An arginine on one of the target's helices, engaged by all three CDR loops of the starting nanobody, was the most distinctive residue of this site on a UspA domain-containing protein from unclassified Imperialibacter. All structures and outcomes described here were predicted by a model, and none was measured.

Target sequence: MKTILVPADFTSNTIKVAQEAVQAFECDIRLLFVHAFNMPDSEQDLLFGSYRNENRKYVSPEFLKELEDLKDVFSYKVKNVIVDFFYGTTPMLFSSYLDYYDVSLIVYSSEQSFGDLSANSVDMRTLIRQSECKSVDIDSSAIFQSLSTPFARI

Starting nanobody: QVQLQESGGGLVQAGGSLRLSCAASGTIFRIDAMGWYRQAPGKERELVASIFIGGLTNYADSVKGRFTISRDNAKNTVYLQMNSLKPEDTAVYYCAVSVQRSSLDPSYEDYWGQGTQVTVSS

Backbone model:
Amino acid sequence: MKTILVPADFTSNTIKVAQEAVQAFECDIRLLFVHAFNMPDSEQDLLFGSYRNENRKYVSPEFLKELEDLKDVFSYKVKNVIVDFFYGTTPMLFSSYLDYYDVSLIVYSSEQSFGDLSANSVDMRTLIRQSECKSVDIDSSAIFQSLSTPFARI
Amino acid sequence: QVQLQESGGGLVQAGGSLRLSCAASGTIFRIDAMGWYRQAPGKERELVASIFIGGLTNYADSVKGRFTISRDNAKNTVYLQMNSLKPEDTAVYYCAVSVQRSSLDPSYEDYWGQGTQVTVSS
């Protein structure tokens, strides 16, 4: 089973990226949707409290419905789906997070933007570029370009 | 629900060591964060140390260099190694965990242990 990390802005664009990743692989897949946030010093005593739970608001019911539909359509291949937040700003913390989940590949789109989601959002593209983990941009990869057929419209 | 079982407290001489343990059980998809708080008589509860998935740690300034937090994700257990203990470390120590119940919902519920007494005599 391969764990694929999809950086998430929790829009239909996130679902599109995930669908392209699923269609490109023949093996069983675990999808890990992640948004990165800073942990401000003022929130240290609130690690178990409201700051982290307030970020839940960015995961809309509409996104979760699209995600369940994706999982149902590809249930023969997509064995697990996780929606998570990463708290950190450094490549070292991100590498440890990737190791925790045993992430095989990061699949993203160059058209994604995370800067407007929250004032505390961390740019996932920066973390990905600084990471040693293999990554693929669906908008520029020849593999995804040739495999990006109308099937994604199911 | 989630239950926390704390152990390792007790009476120790100044300069000594103790290791606190806390095991979480119940309906848990994942424990995002684990930690220890303490409260001395007449004082406010304070964070001692916390640890996230991936290893992000935080320590109170008063314990840095003396205390080490670690976690065993397979056992849902957090540890606090307390070295070079001082009388001012005397408090009730509370285990706390932040639990995610569902893989599709990154929201967290906090659970607290009943507390374990640590007494450091001079």

Residues were numbered sequentially along each chain, without an antibody scheme. That arginine, target Arg52, met binder Asp32 in CDR1, Phe52 in CDR2, and Ser98 and Tyr108 in CDR3. CDR3 also reached target Arg56, the strand from Val81 to Phe85 and loop residue Phe48. Each design carried one change and was compared with the template, the best sequence up to that point.

Pro106Leu, in CDR3, was predicted to be neutral. Proline had rested against target Arg56, Val59, Val83 and Phe85, and leucine kept this set except that Asp84 replaced Val59. Binder Ser107 gained a hydrogen bond to target Arg56 while binder Tyr108 lost its hold on target Arg52 and Asn53, so gains and losses may have cancelled.

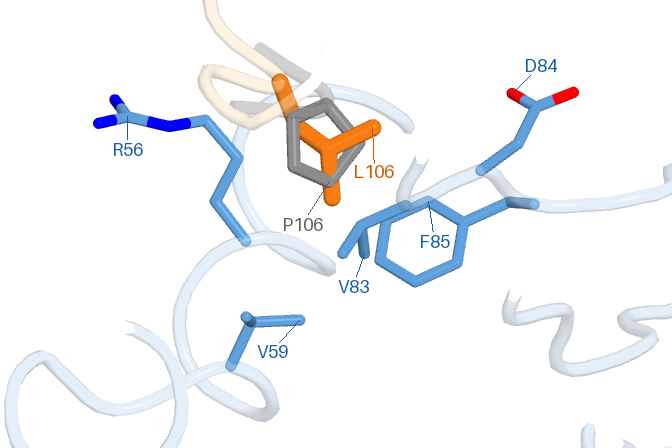
Pro106Leu beside target Arg56, Val59, Val83, Asp84 and Phe85, with the old side chain gray, the new one orange and target residues blue. In every panel, a dashed line is a polar contact in that particular model; only those that persist from model to model count as bonds in the text.

With Ser103Pro, also in CDR3, predicted binding was essentially unchanged. Proline gave up serine's hydrogen bond to the backbone of target Val81 but still touched Ile82 and paired, backbone to backbone, with Val83. The serine hydroxyl therefore seemed dispensable.

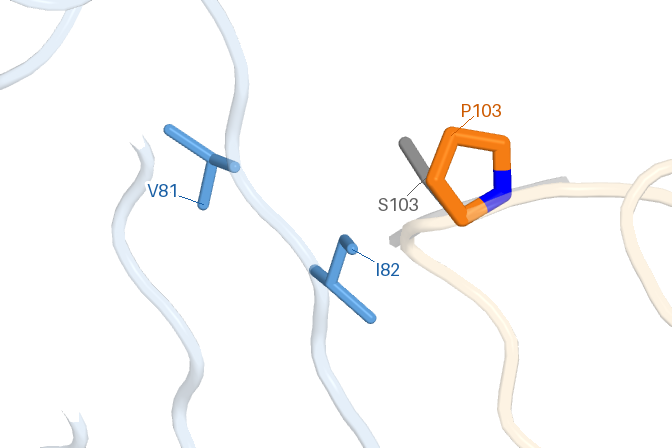
Ser103Pro with target Val81 and Ile82.

The CDR2 change Phe52Tyr left the nanobody about as likely to bind, by the model. The ring stayed against target Met39 and Arg52, and tyrosine added contact with Leu47, including a hydrogen bond to its backbone. That bond may only have repaid the cost of taking a hydroxyl out of water. The starting sequence remained the template.

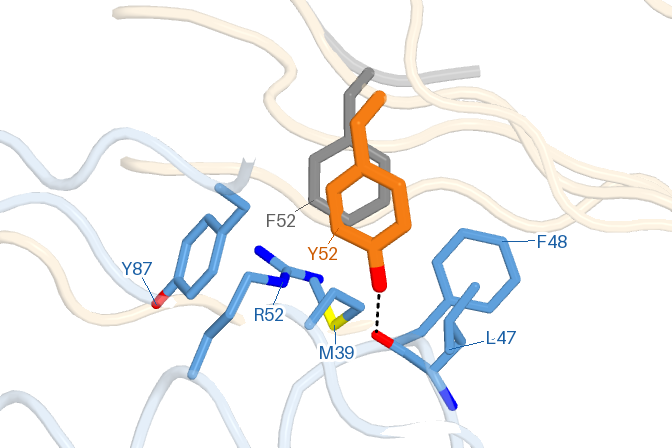
Phe52Tyr among target Met39, Leu47, Phe48, Arg52 and Tyr87.

Asp32Trp, in CDR1, was predicted to be strongly deleterious. Aspartate had formed a salt bridge with target Arg52, despite sitting near the like-charged Asp84. Tryptophan merely lay against the arginine, which also lost its hydrogen bond from binder Ser98. Bulk was apparently a poor substitute for polar partners.

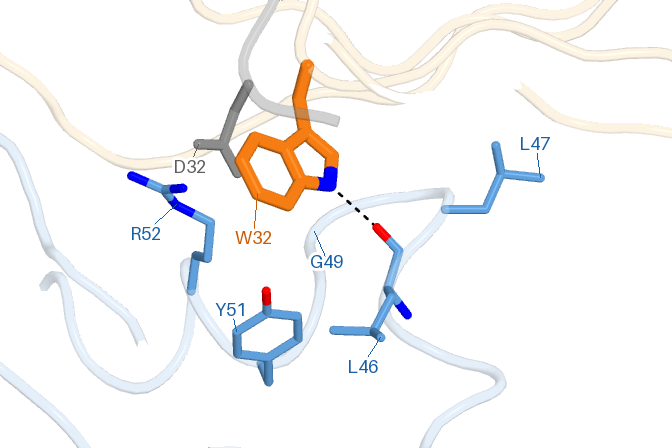
Asp32Trp near target Leu46, Leu47, Tyr51 and Arg52.

Gly35Asp greatly reduced predicted binding. This CDR1 glycine had made no lasting contact, and aspartate only grazed target Phe48. The contacts explained little, although a carboxylate beside a hydrophobic ring, where there had been no side chain, could be costly to accommodate.

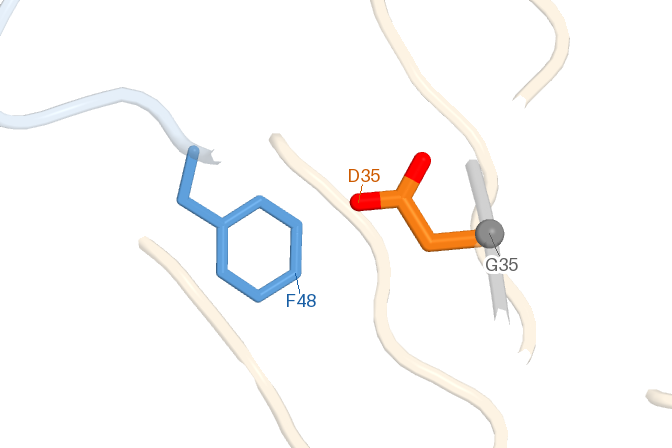
Gly35Asp next to target Phe48.

The nanobody with Tyr108Trp, in CDR3, was less likely to bind, by the model. Both rings leaned on target Arg52, and both residues hydrogen-bonded to Asn53 through their backbone. The larger indole may have fitted less well, but the contacts showed no cause.

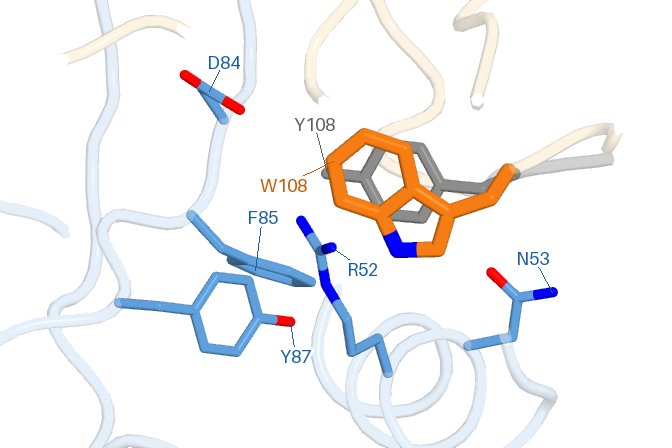
Tyr108Trp with target Arg52, Asn53, Asp84, Phe85 and Tyr87.

For Arg30Phe, in CDR1, predicted binding fell sharply. Arginine had supplied a salt bridge to target Asp84 and a hydrogen bond to Tyr101. Phenylalanine offered neither and settled against Ile82 and Asp84, probably covering the carboxylate without balancing its charge.

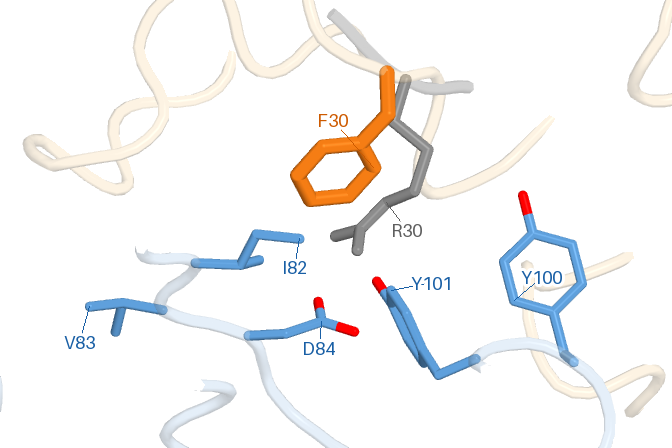
Arg30Phe with target Ile82, Asp84, Tyr100 and Tyr101.

Asp110Asn, in CDR3, was predicted to be beneficial. Both side chains touched target Phe48, and the neutral amide plausibly suited that nonpolar surface better than a charge. Binder Ala33 also came to touch target Leu47, and binder Leu56 reached target Tyr87. This design became the template, carrying Asn110 forward.

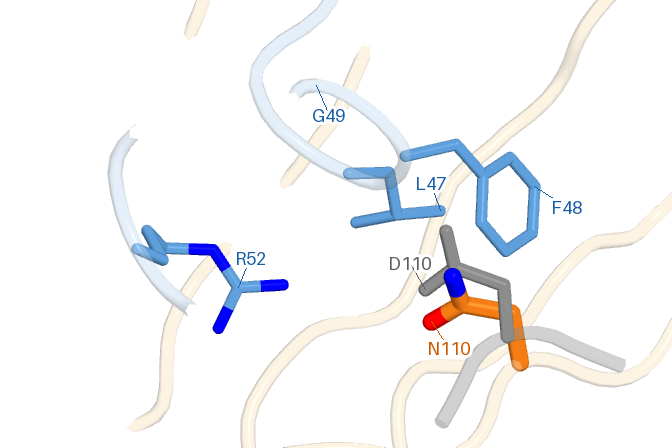
Asp110Asn beside target Leu47, Phe48 and Arg52.

Predicted binding was reduced by Ala33Ile in CDR1. Alanine had touched only target Leu47, whereas isoleucine also reached Leu46 and Arg52. However, binder Phe52 parted from target Arg52, binder Leu56 from target Tyr87, and binder Tyr108 no longer nestled against target Asn53. The branched side chain seemed to gain its contacts by displacing others.

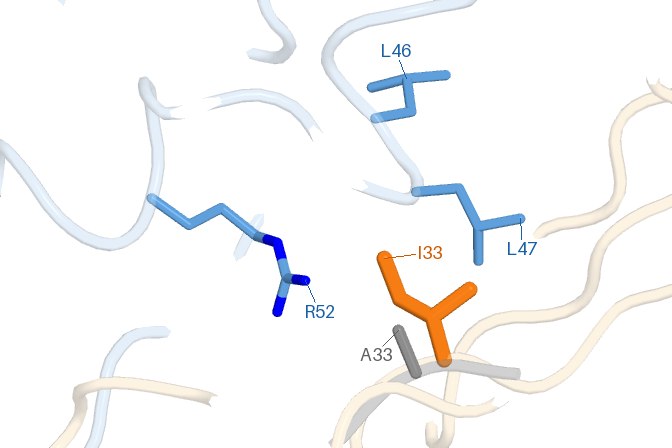
Ala33Ile against target Leu46, Leu47 and Arg52.

Ser107Asn, in CDR3, made the nanobody much less likely to bind, by the model. Serine had sat against target Arg56, but asparagine left it and only brushed Asn53, while binder Ala33 lost target Leu47. Even a modestly larger residue may have been hard to fit against this helix.

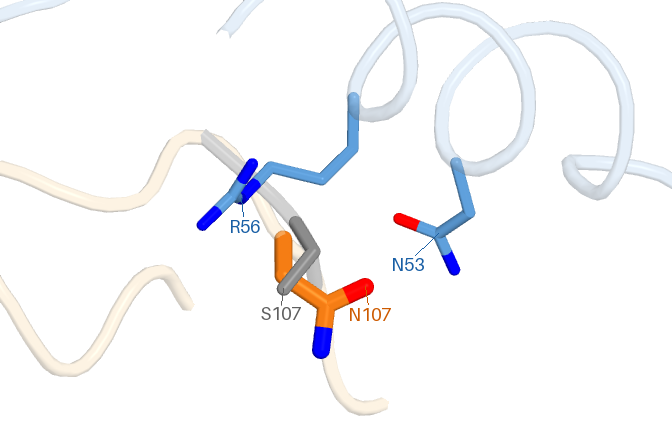
Ser107Asn near target Asn53 and Arg56.

Ser107Lys was predicted to be highly deleterious. Lysine preserved the contact with target Arg56, so no lost interaction accounted for the result. Its length was a possible liability, as with asparagine, compounded by a positive charge next to the arginine.

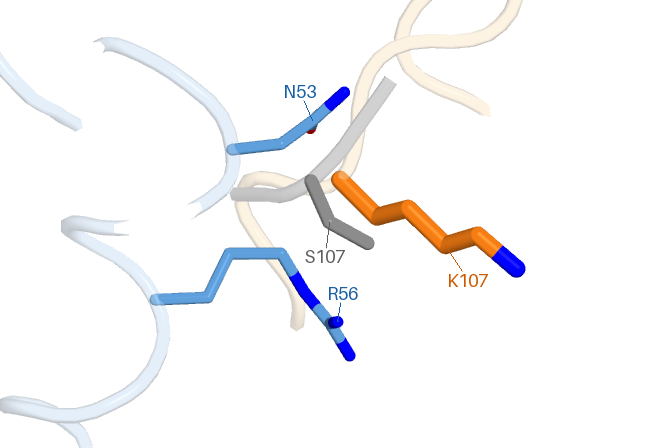
Ser107Lys with target Asn53 and Arg56.

Leu56Pro, in CDR2, lowered predicted binding substantially. Leucine had spanned a hydrophobic patch of target Met39, Tyr87 and Leu93, of which proline retained only Leu93. Binder Phe52 also lost target Tyr87, and framework Asn73 lost target Tyr100, suggesting that proline both shortened the reach and disturbed the loop.

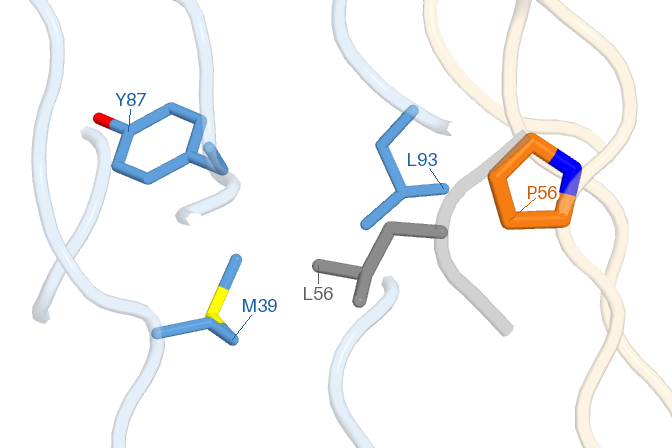
Leu56Pro facing target Met39, Tyr87 and Leu93.

By the model, the design carrying Tyr108Lys was far less likely to bind. The backbone hydrogen bond to target Asn53 survived, but the ring's packing against Arg52 and Asn53 disappeared, and binder Ser107 slipped off target Arg56. A flexible cation probably could not replace a flat ring against arginine, although the tryptophan result implied that ring size or shape also mattered.

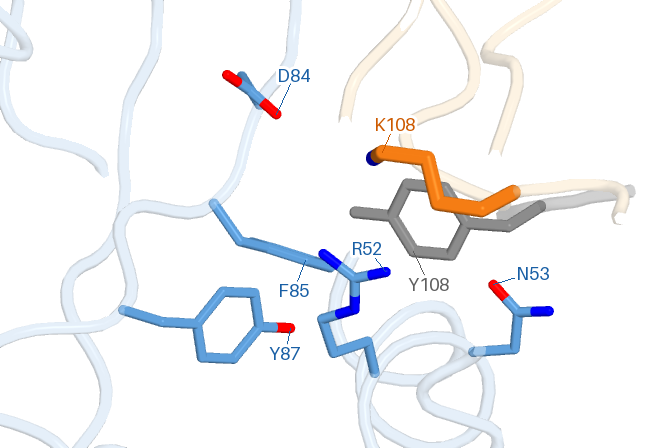
Tyr108Lys with target Arg52, Asn53, Asp84, Phe85 and Tyr87.

The predicted effect of Leu56Tyr was deleterious. Tyrosine kept target Met39 and Leu93 but not Tyr87, and neighboring binder Phe52 was drawn off target Met39 and Tyr87. Taken with the proline result, this suggested that leucine's size and shape let both CDR2 side chains share the patch.

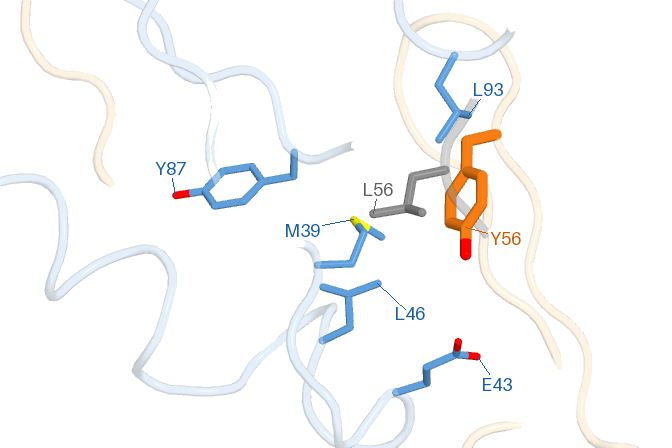
Leu56Tyr among target Met39, Glu43, Leu46, Tyr87 and Leu93.

Pro106Ile reduced predicted binding. Like leucine, isoleucine exchanged target Val59 for Asp84 and kept Arg56, Val83 and Phe85, so its own contacts did not explain why it fared worse than leucine had. Branching close to the backbone may have strained CDR3, where binder Tyr108 lost its packing against target Asn53.

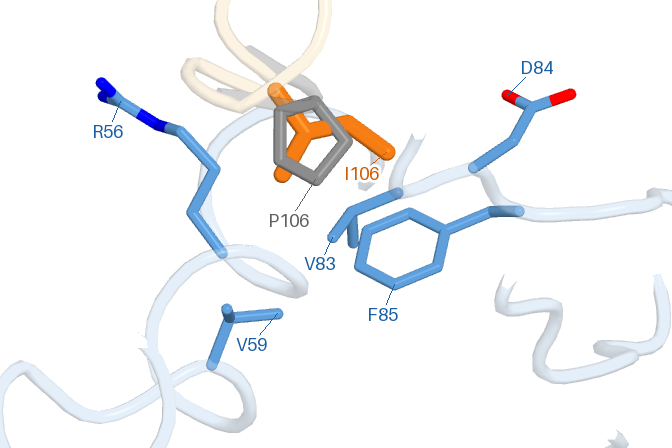
Pro106Ile beside target Arg56, Val59, Val83, Asp84 and Phe85.

Phe52Glu was predicted to be severely deleterious. Phenylalanine had contacted target Met39, Arg52 and Tyr87, whereas glutamate touched only Leu47 and formed no salt bridge with the arginine. Hydrogen bonds from binder Ser98 to target Arg52 and from binder Gln100 to the target Val83 backbone also vanished. Since tyrosine had been tolerated, the aromatic ring appeared to be what mattered.

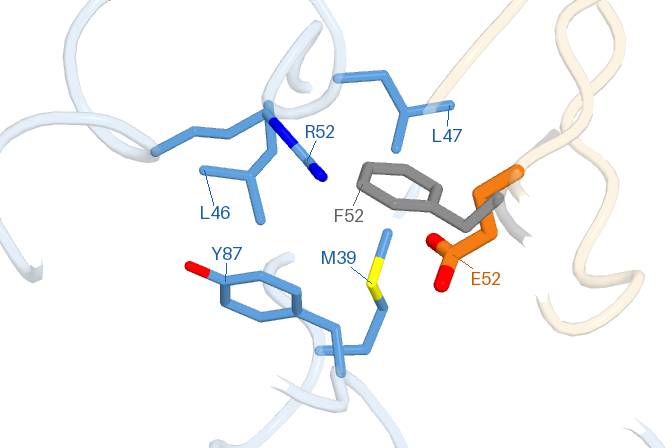
Phe52Glu with target Met39, Leu46, Leu47, Arg52 and Tyr87.

With Gly54Gln, in CDR2, predicted binding was improved. Glycine had only skimmed target Leu93, Ser96 and Tyr97. Glutamine extended along Phe86, Leu93 and Tyr97 and hydrogen-bonded to the backbone of Tyr87. Filling this space while satisfying a backbone polar group probably outweighed the loss of contact between binder Ala33 and target Leu47, and between binder Phe52 and target Tyr87. The design became the template, now carrying Gln54 and Asn110.

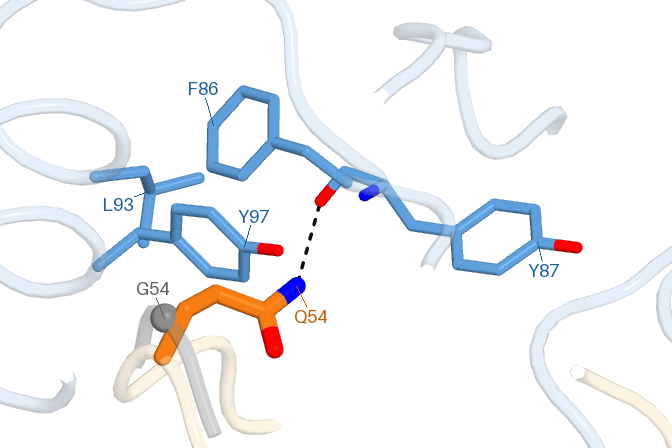
Gly54Gln among target Phe86, Tyr87, Leu93 and Tyr97.

Ser107Arg left the nanobody far less likely to bind, by the model. Arginine still touched target Arg56 but brought like charges together, and the hydrogen bond from binder Gln100 to the target Val83 backbone was lost. Repulsion probably contributed, yet neutral asparagine had also fared badly, making limited room the likelier common cause.

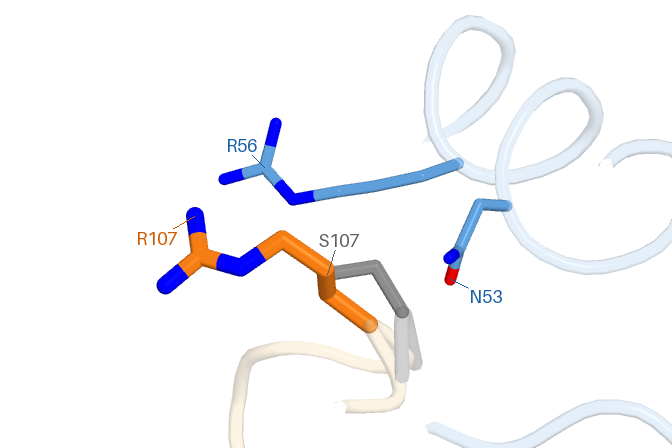
Ser107Arg near target Asn53 and Arg56.

The best design overall was Gly54Gln/Asp110Asn. By the model it was much more likely to bind than the starting nanobody, and its interface was predicted with confidence.

Final nanobody: QVQLQESGGGLVQAGGSLRLSCAASGTIFRIDAMGWYRQAPGKERELVASIFIQGLTNYADSVKGRFTISRDNAKNTVYLQMNSLKPEDTAVYYCAVSVQRSSLDPSYENYWGQGTQVTVSS

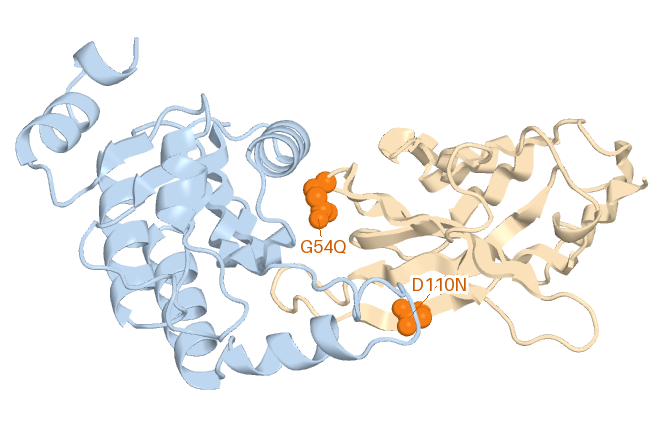
The final complex, with the target pale blue, the binder pale orange and the side chains of Gly54Gln/Asp110Asn as orange spheres.

Taken together, the predictions favored a binder that paired the target's charges: arginine at binder position 30 for target Asp84, and aspartate at 32 for target Arg52. Binder Asp105 likewise bridged to target Arg56, though it was never varied. Around target Arg52 they favored rings, phenylalanine or tyrosine at binder position 52 and tyrosine at 108. The surface formed by target Met39, Phe86, Tyr87, Leu93 and Tyr97 was best served by leucine at 56 and a glutamine at 54 able to reach the backbone. Along the target strand, proline or leucine at 106 sufficed, and backbone pairing from 103 survived loss of the serine.

The target's Leu46–Phe48 loop, covered in the final model partly by framework Tyr37 and Trp112, was predicted to prefer uncharged neighbors, with asparagine at binder position 110. The predictions argued against acidic residues at binder positions 35 and 52, positive charge at 107 and 108, proline at 56, isoleucine at 106, enlarging the small residues at 33 and 107, and trading a salt bridge for aromatic bulk.